The target was the NIF system FeS cluster assembly NifU N-terminal domain-containing protein.

Target sequence: MDRQEAIEFLLDHYENPRNYGPLEEADVSLKGGNPGCADVITMYGRFDEQGRLAQVQWEGEGCTISRAAASYVTELTRGMTAEEIENLSFEDLIEDLGREVVMTRPTCATLALGTLKRGVHEYRMRKLSQQDDAPKQAHEQPQPPQSPQPGSAQ

Starting minibinder sequence: PSSEEIVRYLLEFLDLFDEVRRHERESGVELSEEDRELIRAMARAFRESPSAEVVEYFRREVRRIIAQ

Predicted complex (target, then binder):
Amino acid sequence: MDRQEAIEFLLDHYENPRNYGPLEEADVSLKGGNPGCADVITMYGRFDEQGRLAQVQWEGEGCTISRAAASYVTELTRGMTAEEIENLSFEDLIEDLGREVVMTRPTCATLALGTLKRGVHEYRMRKLSQQDDAPKQAHEQPQPPQSPQPGSAQ
Amino acid sequence: PSSEEIVRYLLEFLDLFDEVRRHERESGVELSEEDRELIRAMARAFRESPSAEVVEYFRREVRRIIAQ
Repeated sequence: MDRQEAIEFLLDHYENPRNYGPLEEADVSLKGGNPGCADVITMYGRFDEQGRLAQVQWEGEGCTISRAAASYVTELTRGMTAEEIENLSFEDLIEDLGREVVMTRPTCATLALGTLKRGVHEYRMRKLSQQDDAPKQAHEQPQPPQSPQPGSAQ
Repeated sequence: PSSEEIVRYLLEFLDLFDEVRRHERESGVELSEEDRELIRAMARAFRESPSAEVVEYFRREVRRIIAQ
């Protein structure tokens, strides 16, 4: 994306945010923010019977880059599976948004996708627990995104 | 202006939009239609000529809007 395209993209998303607002009965509803920063973005998602993201919305407060990224992420991820969303590259997102502009504020640029990925990951873990039919311990850590290998973070 | 300067101007310009939005939220007062049209005109002007002059003009207008 060249300079003029980045200007048009960001101003368009400022003036016309896509999919703004909460989503009732969402499968994914997760608030994300950067510590010590006023940016707070909530990502919402609802999967259809084929496991594809049929609805995705966002709301919150943040700088224009955070808001433009959230607006774009809802368009980017619609129709994807949870696995496809979790595998999305932050580097590809930055290229889509306009690297020249957003790389000076990378935490703003990545907040929405990072939040959605975490929410989708939690959704997948809940679905796996339901498939097992085993009683599920409420003590599974809602901490930072966990690897599938407990203890590797030591 | 260099590519780095234009990026800086764009970020400053976008920060001014953020100030207006914050003001509306904190004050509870919606912008007049005249001020909304001004903001659209400033966006068009910046798209045509991303420059320090456009950013400074917009900054003065944002200060007026916030101060009433």

All structures and binding effects described here were predicted by computation rather than measured in the laboratory.

## Mutant 1: R25L, R47F

Two binder arginines, R25 in helix 1 and R47 in helix 2, became leucine and phenylalanine. Neither had assignable contacts, because the starting design could not be placed reliably on the target. The pair was likely a setback. The mutant also lacked a dependable pose, leaving the result unexplained, and the starting design remained the current lead.

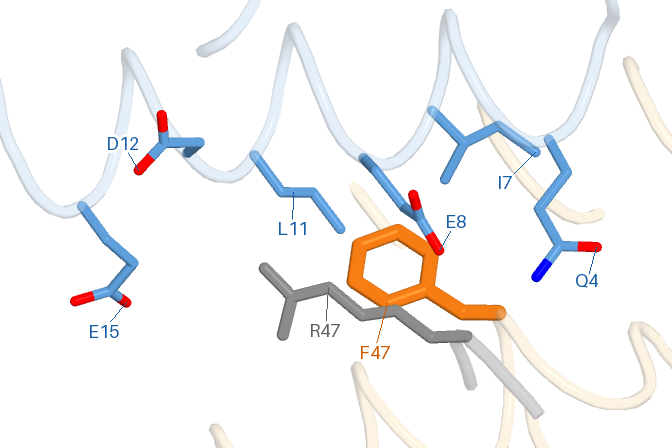
R47F with target Q4, I7, E8, L11, D12 and E15, showing the old side chain in gray, the new in orange and target residues in blue. Throughout, dashed lines are the polar contacts of just the one model drawn; the description keeps to bonds found in a majority of the models.

## Mutant 2: L10F, L14A, R25L

L10F, L14A and R25L altered binder helix 1, whose contacts were still undefined. Their predicted effect on binding was positive, and this mutant became the current lead. A defined complex emerged, with binder F10 against target I7, L10, L11 and V101, A14 against target T64, and L25 against target E61. The ring may have filled a hydrophobic patch while alanine allowed a close approach, although no change was tested alone.

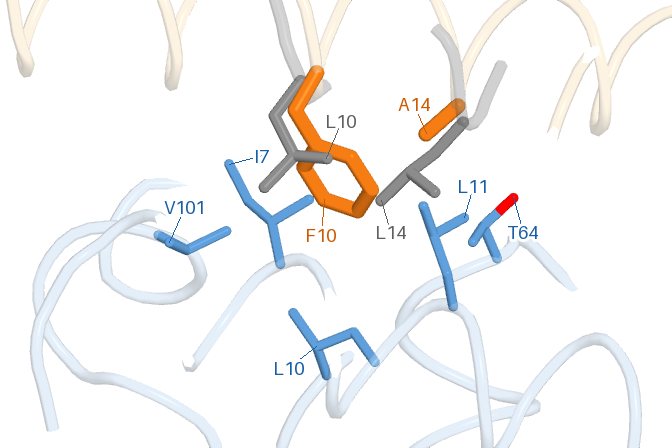
L10F and L14A with target I7, L10, L11, T64 and V101.

## Mutant 3: I6M, R47K

I6M replaced a residue that grazed target Q4 and I7, and R47K one that rested on target L11 and formed a salt bridge with E15. The modelled consequence for complex formation was negligible, and neither change was kept. Binder M6 lay against target Q4, while K47 preserved both arginine interactions, presumably because it too was long and positive.

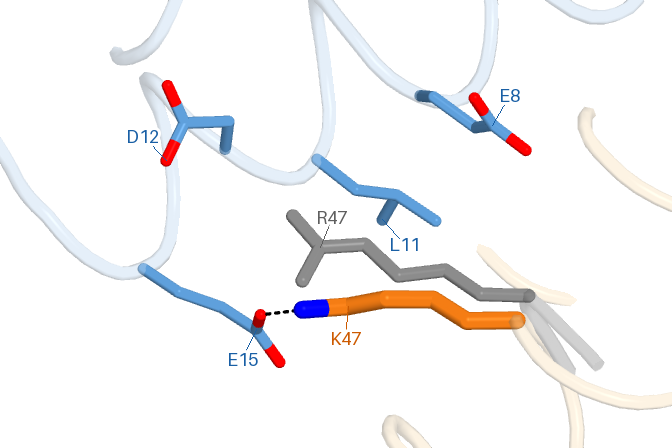
R47K with target E8, L11, D12 and E15.

## Mutant 4: E4A, V7R, R47N

E4A, V7R and R47N altered, respectively, a marginal contact with target R3, packing against target R3 and V101, and the interactions with target L11 and E15. Together they were likely a major setback and were discarded. No reliable pose remained. Binder R7 may have been repelled by target R3, and asparagine could not maintain a salt bridge.

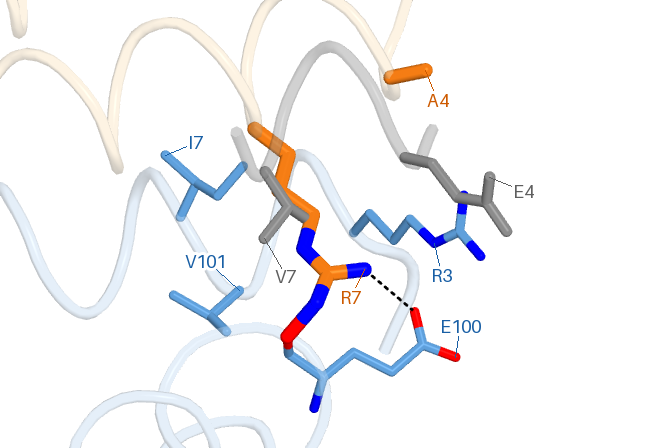
V7R and E4A with target R3, I7, E100 and V101.

## Mutant 5: F10M, R40K

F10M removed the ring lying among target I7, L10, L11 and V101, while R40K altered a residue with no persistent target contact. The computed effect on binding was negative, and the current lead stood. The binder's placement became uncertain, perhaps because flexible methionine covered the hydrophobic patch less well than phenylalanine.

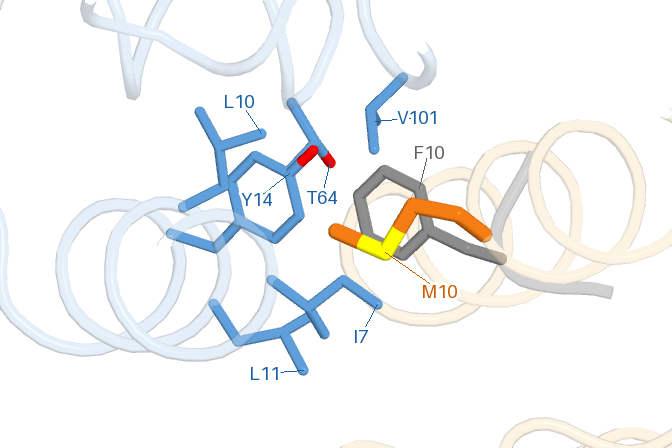
F10M with target I7, L10, L11, Y14, T64 and V101.

## Mutant 6: R47M, E48R

R47M neutralized the residue touching target L11 and E15, and E48R reversed the charge of its neighbour, which had no regular partner on the target. For complex formation, the prediction was a loss, and both were dropped. The pose was unresolved, suggesting that an adjacent positive charge could not substitute for the salt bridge.

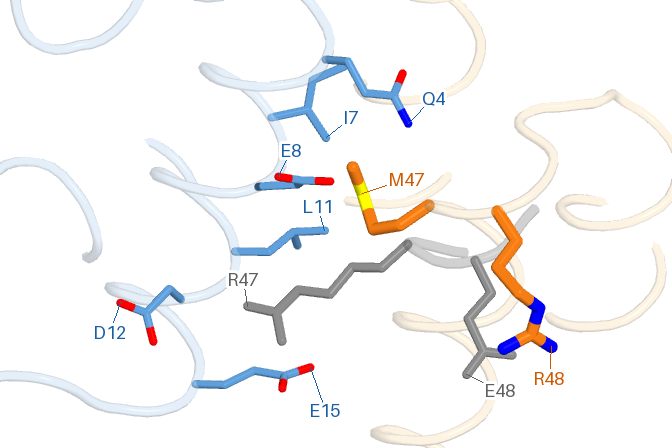
R47M and E48R with target Q4, I7, E8, L11, D12 and E15.

## Mutant 7: I6N, A14E, R47Q

Binder I6 brushed target Q4 and I7, A14 sat against target T64, and R47 engaged target L11 and E15. Combining I6N, A14E and R47Q was likely a severe setback, leaving the current lead in place. No convincing complex emerged. Glutamate may have crowded target T64, while glutamine lacked the charge to pair with target E15.

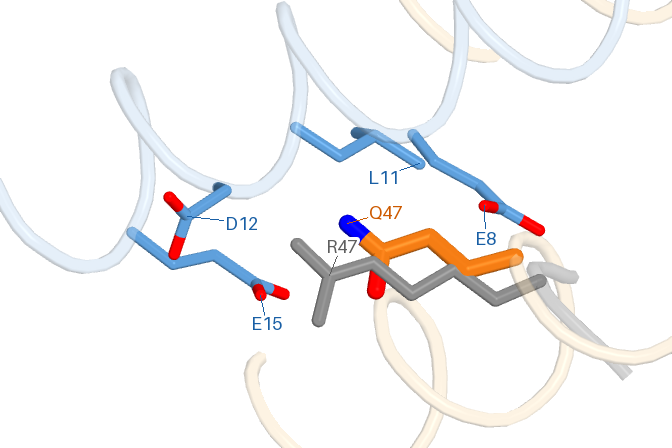
R47Q laid onto the earlier design's pose, with target E8, L11, D12 and E15.

## Mutant 8: D18N, R47E

D18N altered an aspartate that touched target C63 and made hydrogen bonds to T64, including its backbone, while R47E reversed the charge facing target E15. The expected effect on binding was strongly negative, and neither was retained. The binder could no longer be positioned reliably. Repulsion from target E8, D12 and E15 was a plausible cause, as was weaker hydrogen bonding by neutral asparagine.

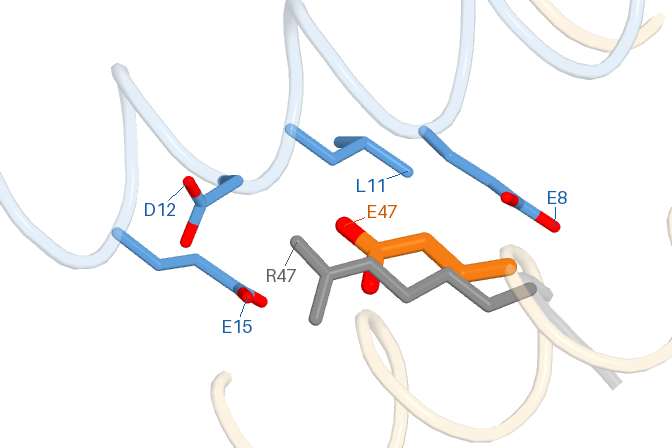
R47E laid onto the earlier design's pose, with target E8, L11, D12 and E15.

## Mutant 9: F17W, F46I

F17W enlarged the ring against target Y14, and F46I replaced one that only skimmed target I7 and L11. The predicted consequence for association was a large loss, and the pair was rejected. The pose became indeterminate. Tryptophan may have been too bulky, although branched isoleucine could also have disturbed binder helix 2.

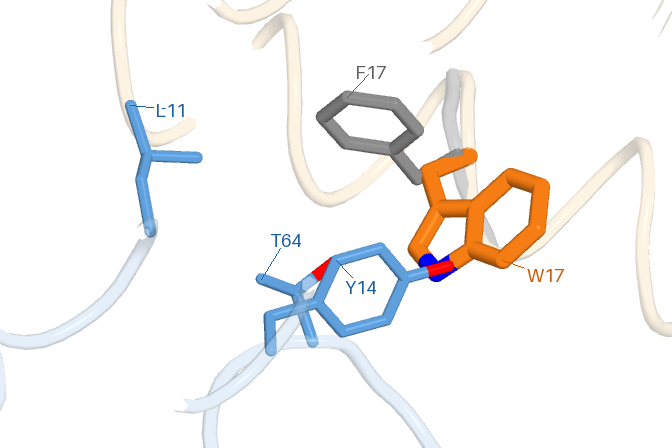
F17W laid onto the earlier design's pose, with target L11, Y14 and T64.

## Mutant 10: L11V, A14S, R40K

L11V shortened the binder residue against target R105, A14S added a hydroxyl beside target T64, and R40K involved no lasting contact. The set was likely a setback and was not adopted. No dependable pose was found, possibly because valine had less reach, or because valine and serine favor helices less than the residues they replaced.

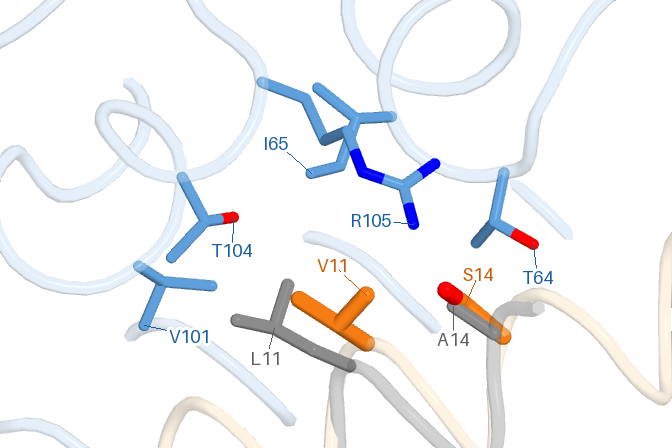
L11V and A14S with target T64, I65, V101, T104 and R105.

## Mutant 11: S3A, R21Y, R47L

S3A altered a contact with target R3. R21Y replaced an arginine paired with target E61, though near the like-charged R67, and R47L replaced the partner of target E15. The modelled effect on binding was sharply negative, so the current lead was kept. The complex was poorly defined, probably reflecting the removal of these salt bridges.

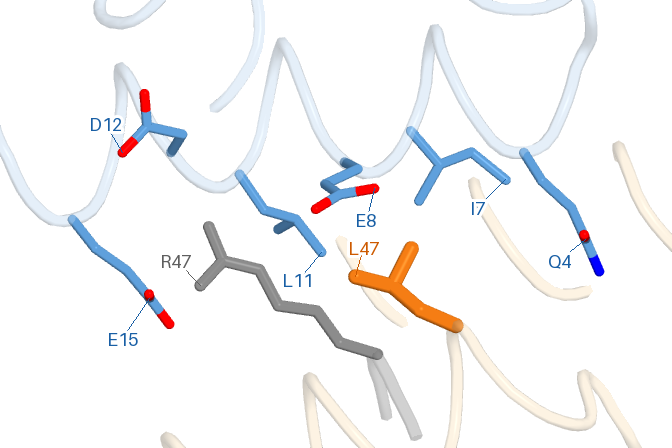
R47L with target Q4, I7, E8, L11, D12 and E15.

## Mutant 12: I6V, R40K

I6V trimmed a residue at the edge of target Q4 and I7, and R40K again altered one without a stable contact. Essentially no difference in complex formation was predicted, and neither was carried forward. Binder V6 grazed target I7 and K40 remained unengaged. This tolerance suggested that the other changes had caused the losses in mutants 5 and 10.

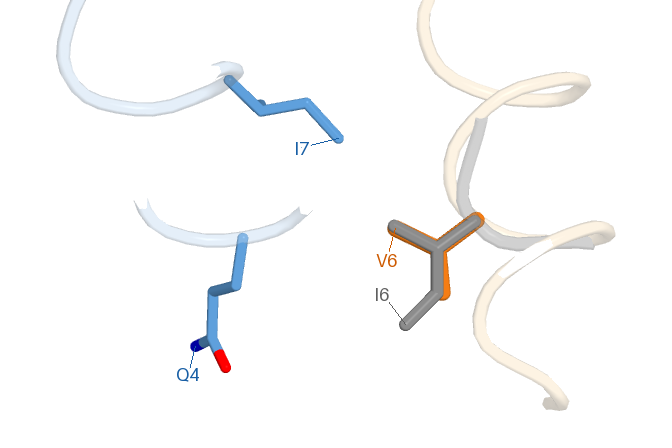
I6V with target Q4 and I7.

## Mutant 13: I6S, R21E, P50N

I6S and the loop change P50N altered residues lightly touching target Q4, while R21E reversed the charge paired with target E61. The combination was likely a setback and was set aside. Its pose was uncertain. Repulsion from target E61 may have outweighed any attraction to R67, and losing proline may have loosened the binder's loop.

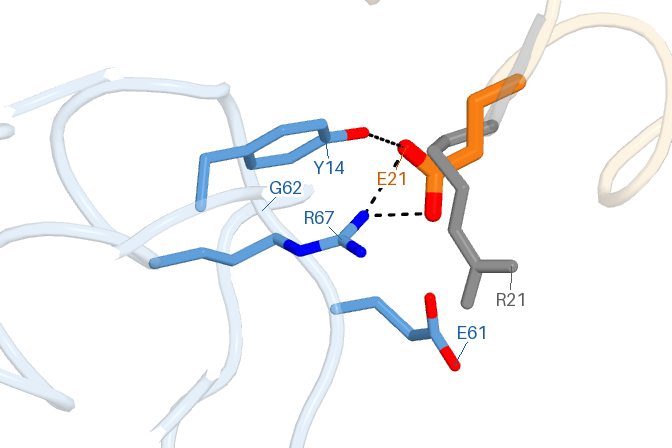
R21E with target Y14, E61, G62 and R67.

## Mutant 14: S3E, F17L

S3E put an acid where serine met target R3, and F17L reduced the side chain against target Y14. The predicted effect on binding was strongly positive, making this the current lead. Both residues kept their partners, while binder F10 gained packing with target I65, F46 with target I7, and R47 with target D12. Leucine may have let the helices settle closer, and glutamate complemented target R3, but their contributions were not separated.

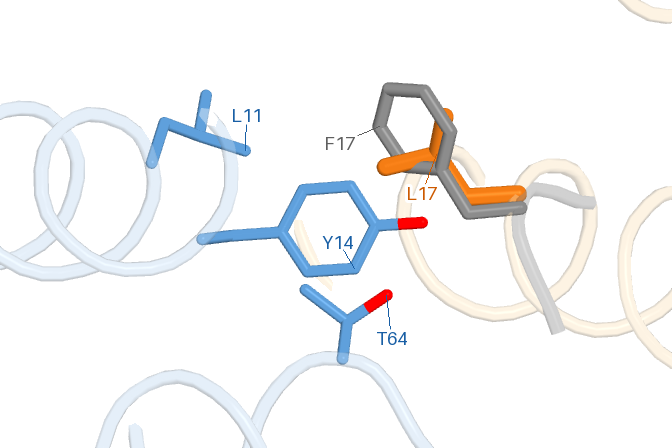
F17L with target L11, Y14 and T64.

## Mutant 15: E3Q, R21Q

E3Q and R21Q neutralized the binder residues facing target R3 and E61, respectively. The computed consequence for complex formation was a heavy loss, and both were discarded. Binder Q3 still touched target R3 and hydrogen-bonded to its backbone, while Q21 hydrogen-bonded to target R67 and the G62 backbone. These bonds apparently could not repay the lost charge attraction.

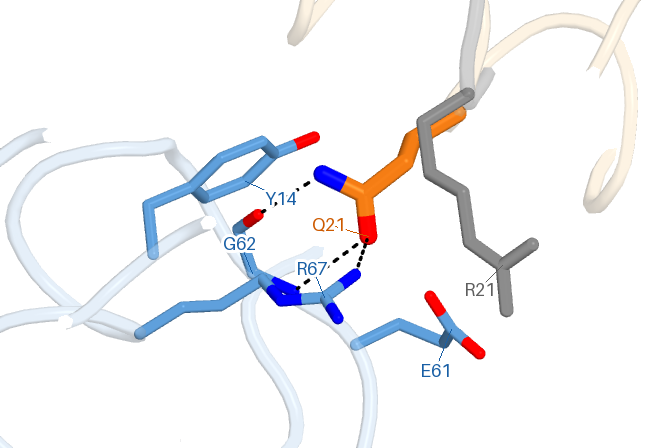
R21Q with target Y14, E61, G62 and R67.

## Mutant 16: E3P, V7L, F10A

E3P altered the contact with target R3, V7L the packing against target R3 and V101, and F10A the ring among target I7, L10, L11, I65 and V101. This was likely a major setback, and the current lead stood. No credible pose survived. Alanine probably left the hydrophobic patch unfilled, although the other changes may have contributed.

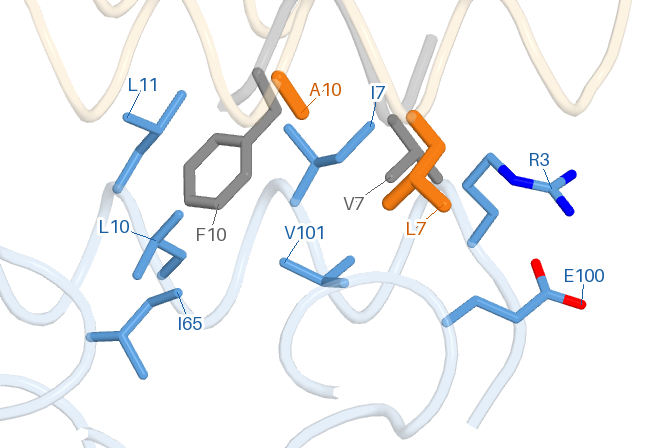
F10A and V7L with target R3, I7, L10, L11, I65, E100 and V101.

## Mutant 17: F46M, R47K

F46M replaced the ring against target I7. R47K replaced an arginine that now lay along target E8, L11 and D12, forming a salt bridge with E8. The expected effect on binding was positive, and both entered the current lead. The backbones of binder M46 and K47 hydrogen-bonded to target Q4, and K47 touched target E8 and L11 while pairing with E15. Binder F13 gained contact with target L11, although F10 lost target I65. Because R47K had been neutral alongside I6M, the benefit may have depended on methionine or on the changes adopted since.

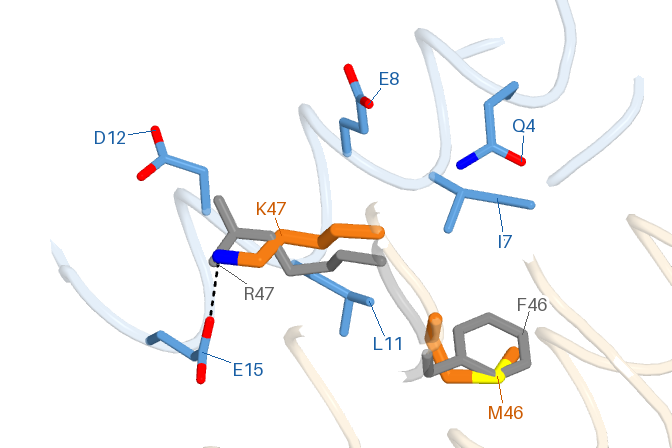
R47K and F46M with target Q4, I7, E8, L11, D12 and E15.

## Mutant 18: A43I, S51V, Y57F

A43I enlarged a residue just reaching target L11 and E15, while S51V in a loop and Y57F in helix 3 involved no sustained contacts. The predicted consequence for complex formation was little difference, and none was retained. Binder I43 packed against target L11, Y14 and E15, F10 regained target I65, and E48 replaced M46 in backbone bonding to target Q4. The contacts did not explain why the extra packing brought no benefit.

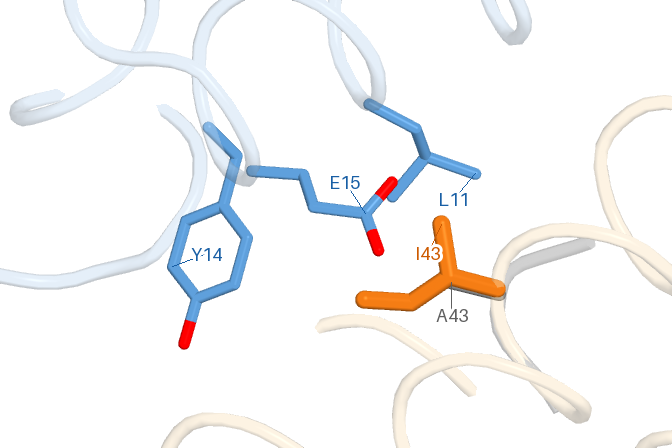
A43I with target L11, Y14 and E15.

## The final design and the target's preferences

Mutant 17 was the best overall, carrying S3E, L10F, L14A, F17L, R25L, F46M and R47K. It had a confidently modelled interface and far better predicted binding than the starting design.

Final sequence: PSEEEIVRYFLEFADLLDEVRRHELESGVELSEEDRELIRAMARAMKESPSAEVVEYFRREVRRIIAQ

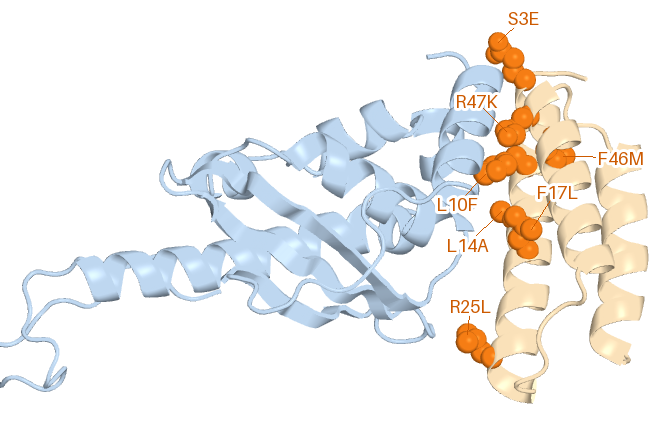
The final complex, with the target pale blue, the binder pale orange and side chains differing from the start as orange spheres.

The predictions favored a hydrophobic face on binder helix 1, with an aromatic F10 against target I7, L10, L11 and V101, a compact V7 beside target V101, a small A14 against target T64, and a medium-sized L17 against target Y14. Around it they favored complementary charges: binder E3 with target R3, D15 with target R105, R21 with target E61, and a long, positive residue at position 47 with target E15. Binder D18 supplied hydrogen bonds to target T64, and the backbone of M46 and K47 to target Q4.

Although changes were always tested in groups, the predictions argued against removing the ring at binder position 10, placing charge at 7 or 14, enlarging 17, or neutralizing or reversing the charges at 18, 21 and 47.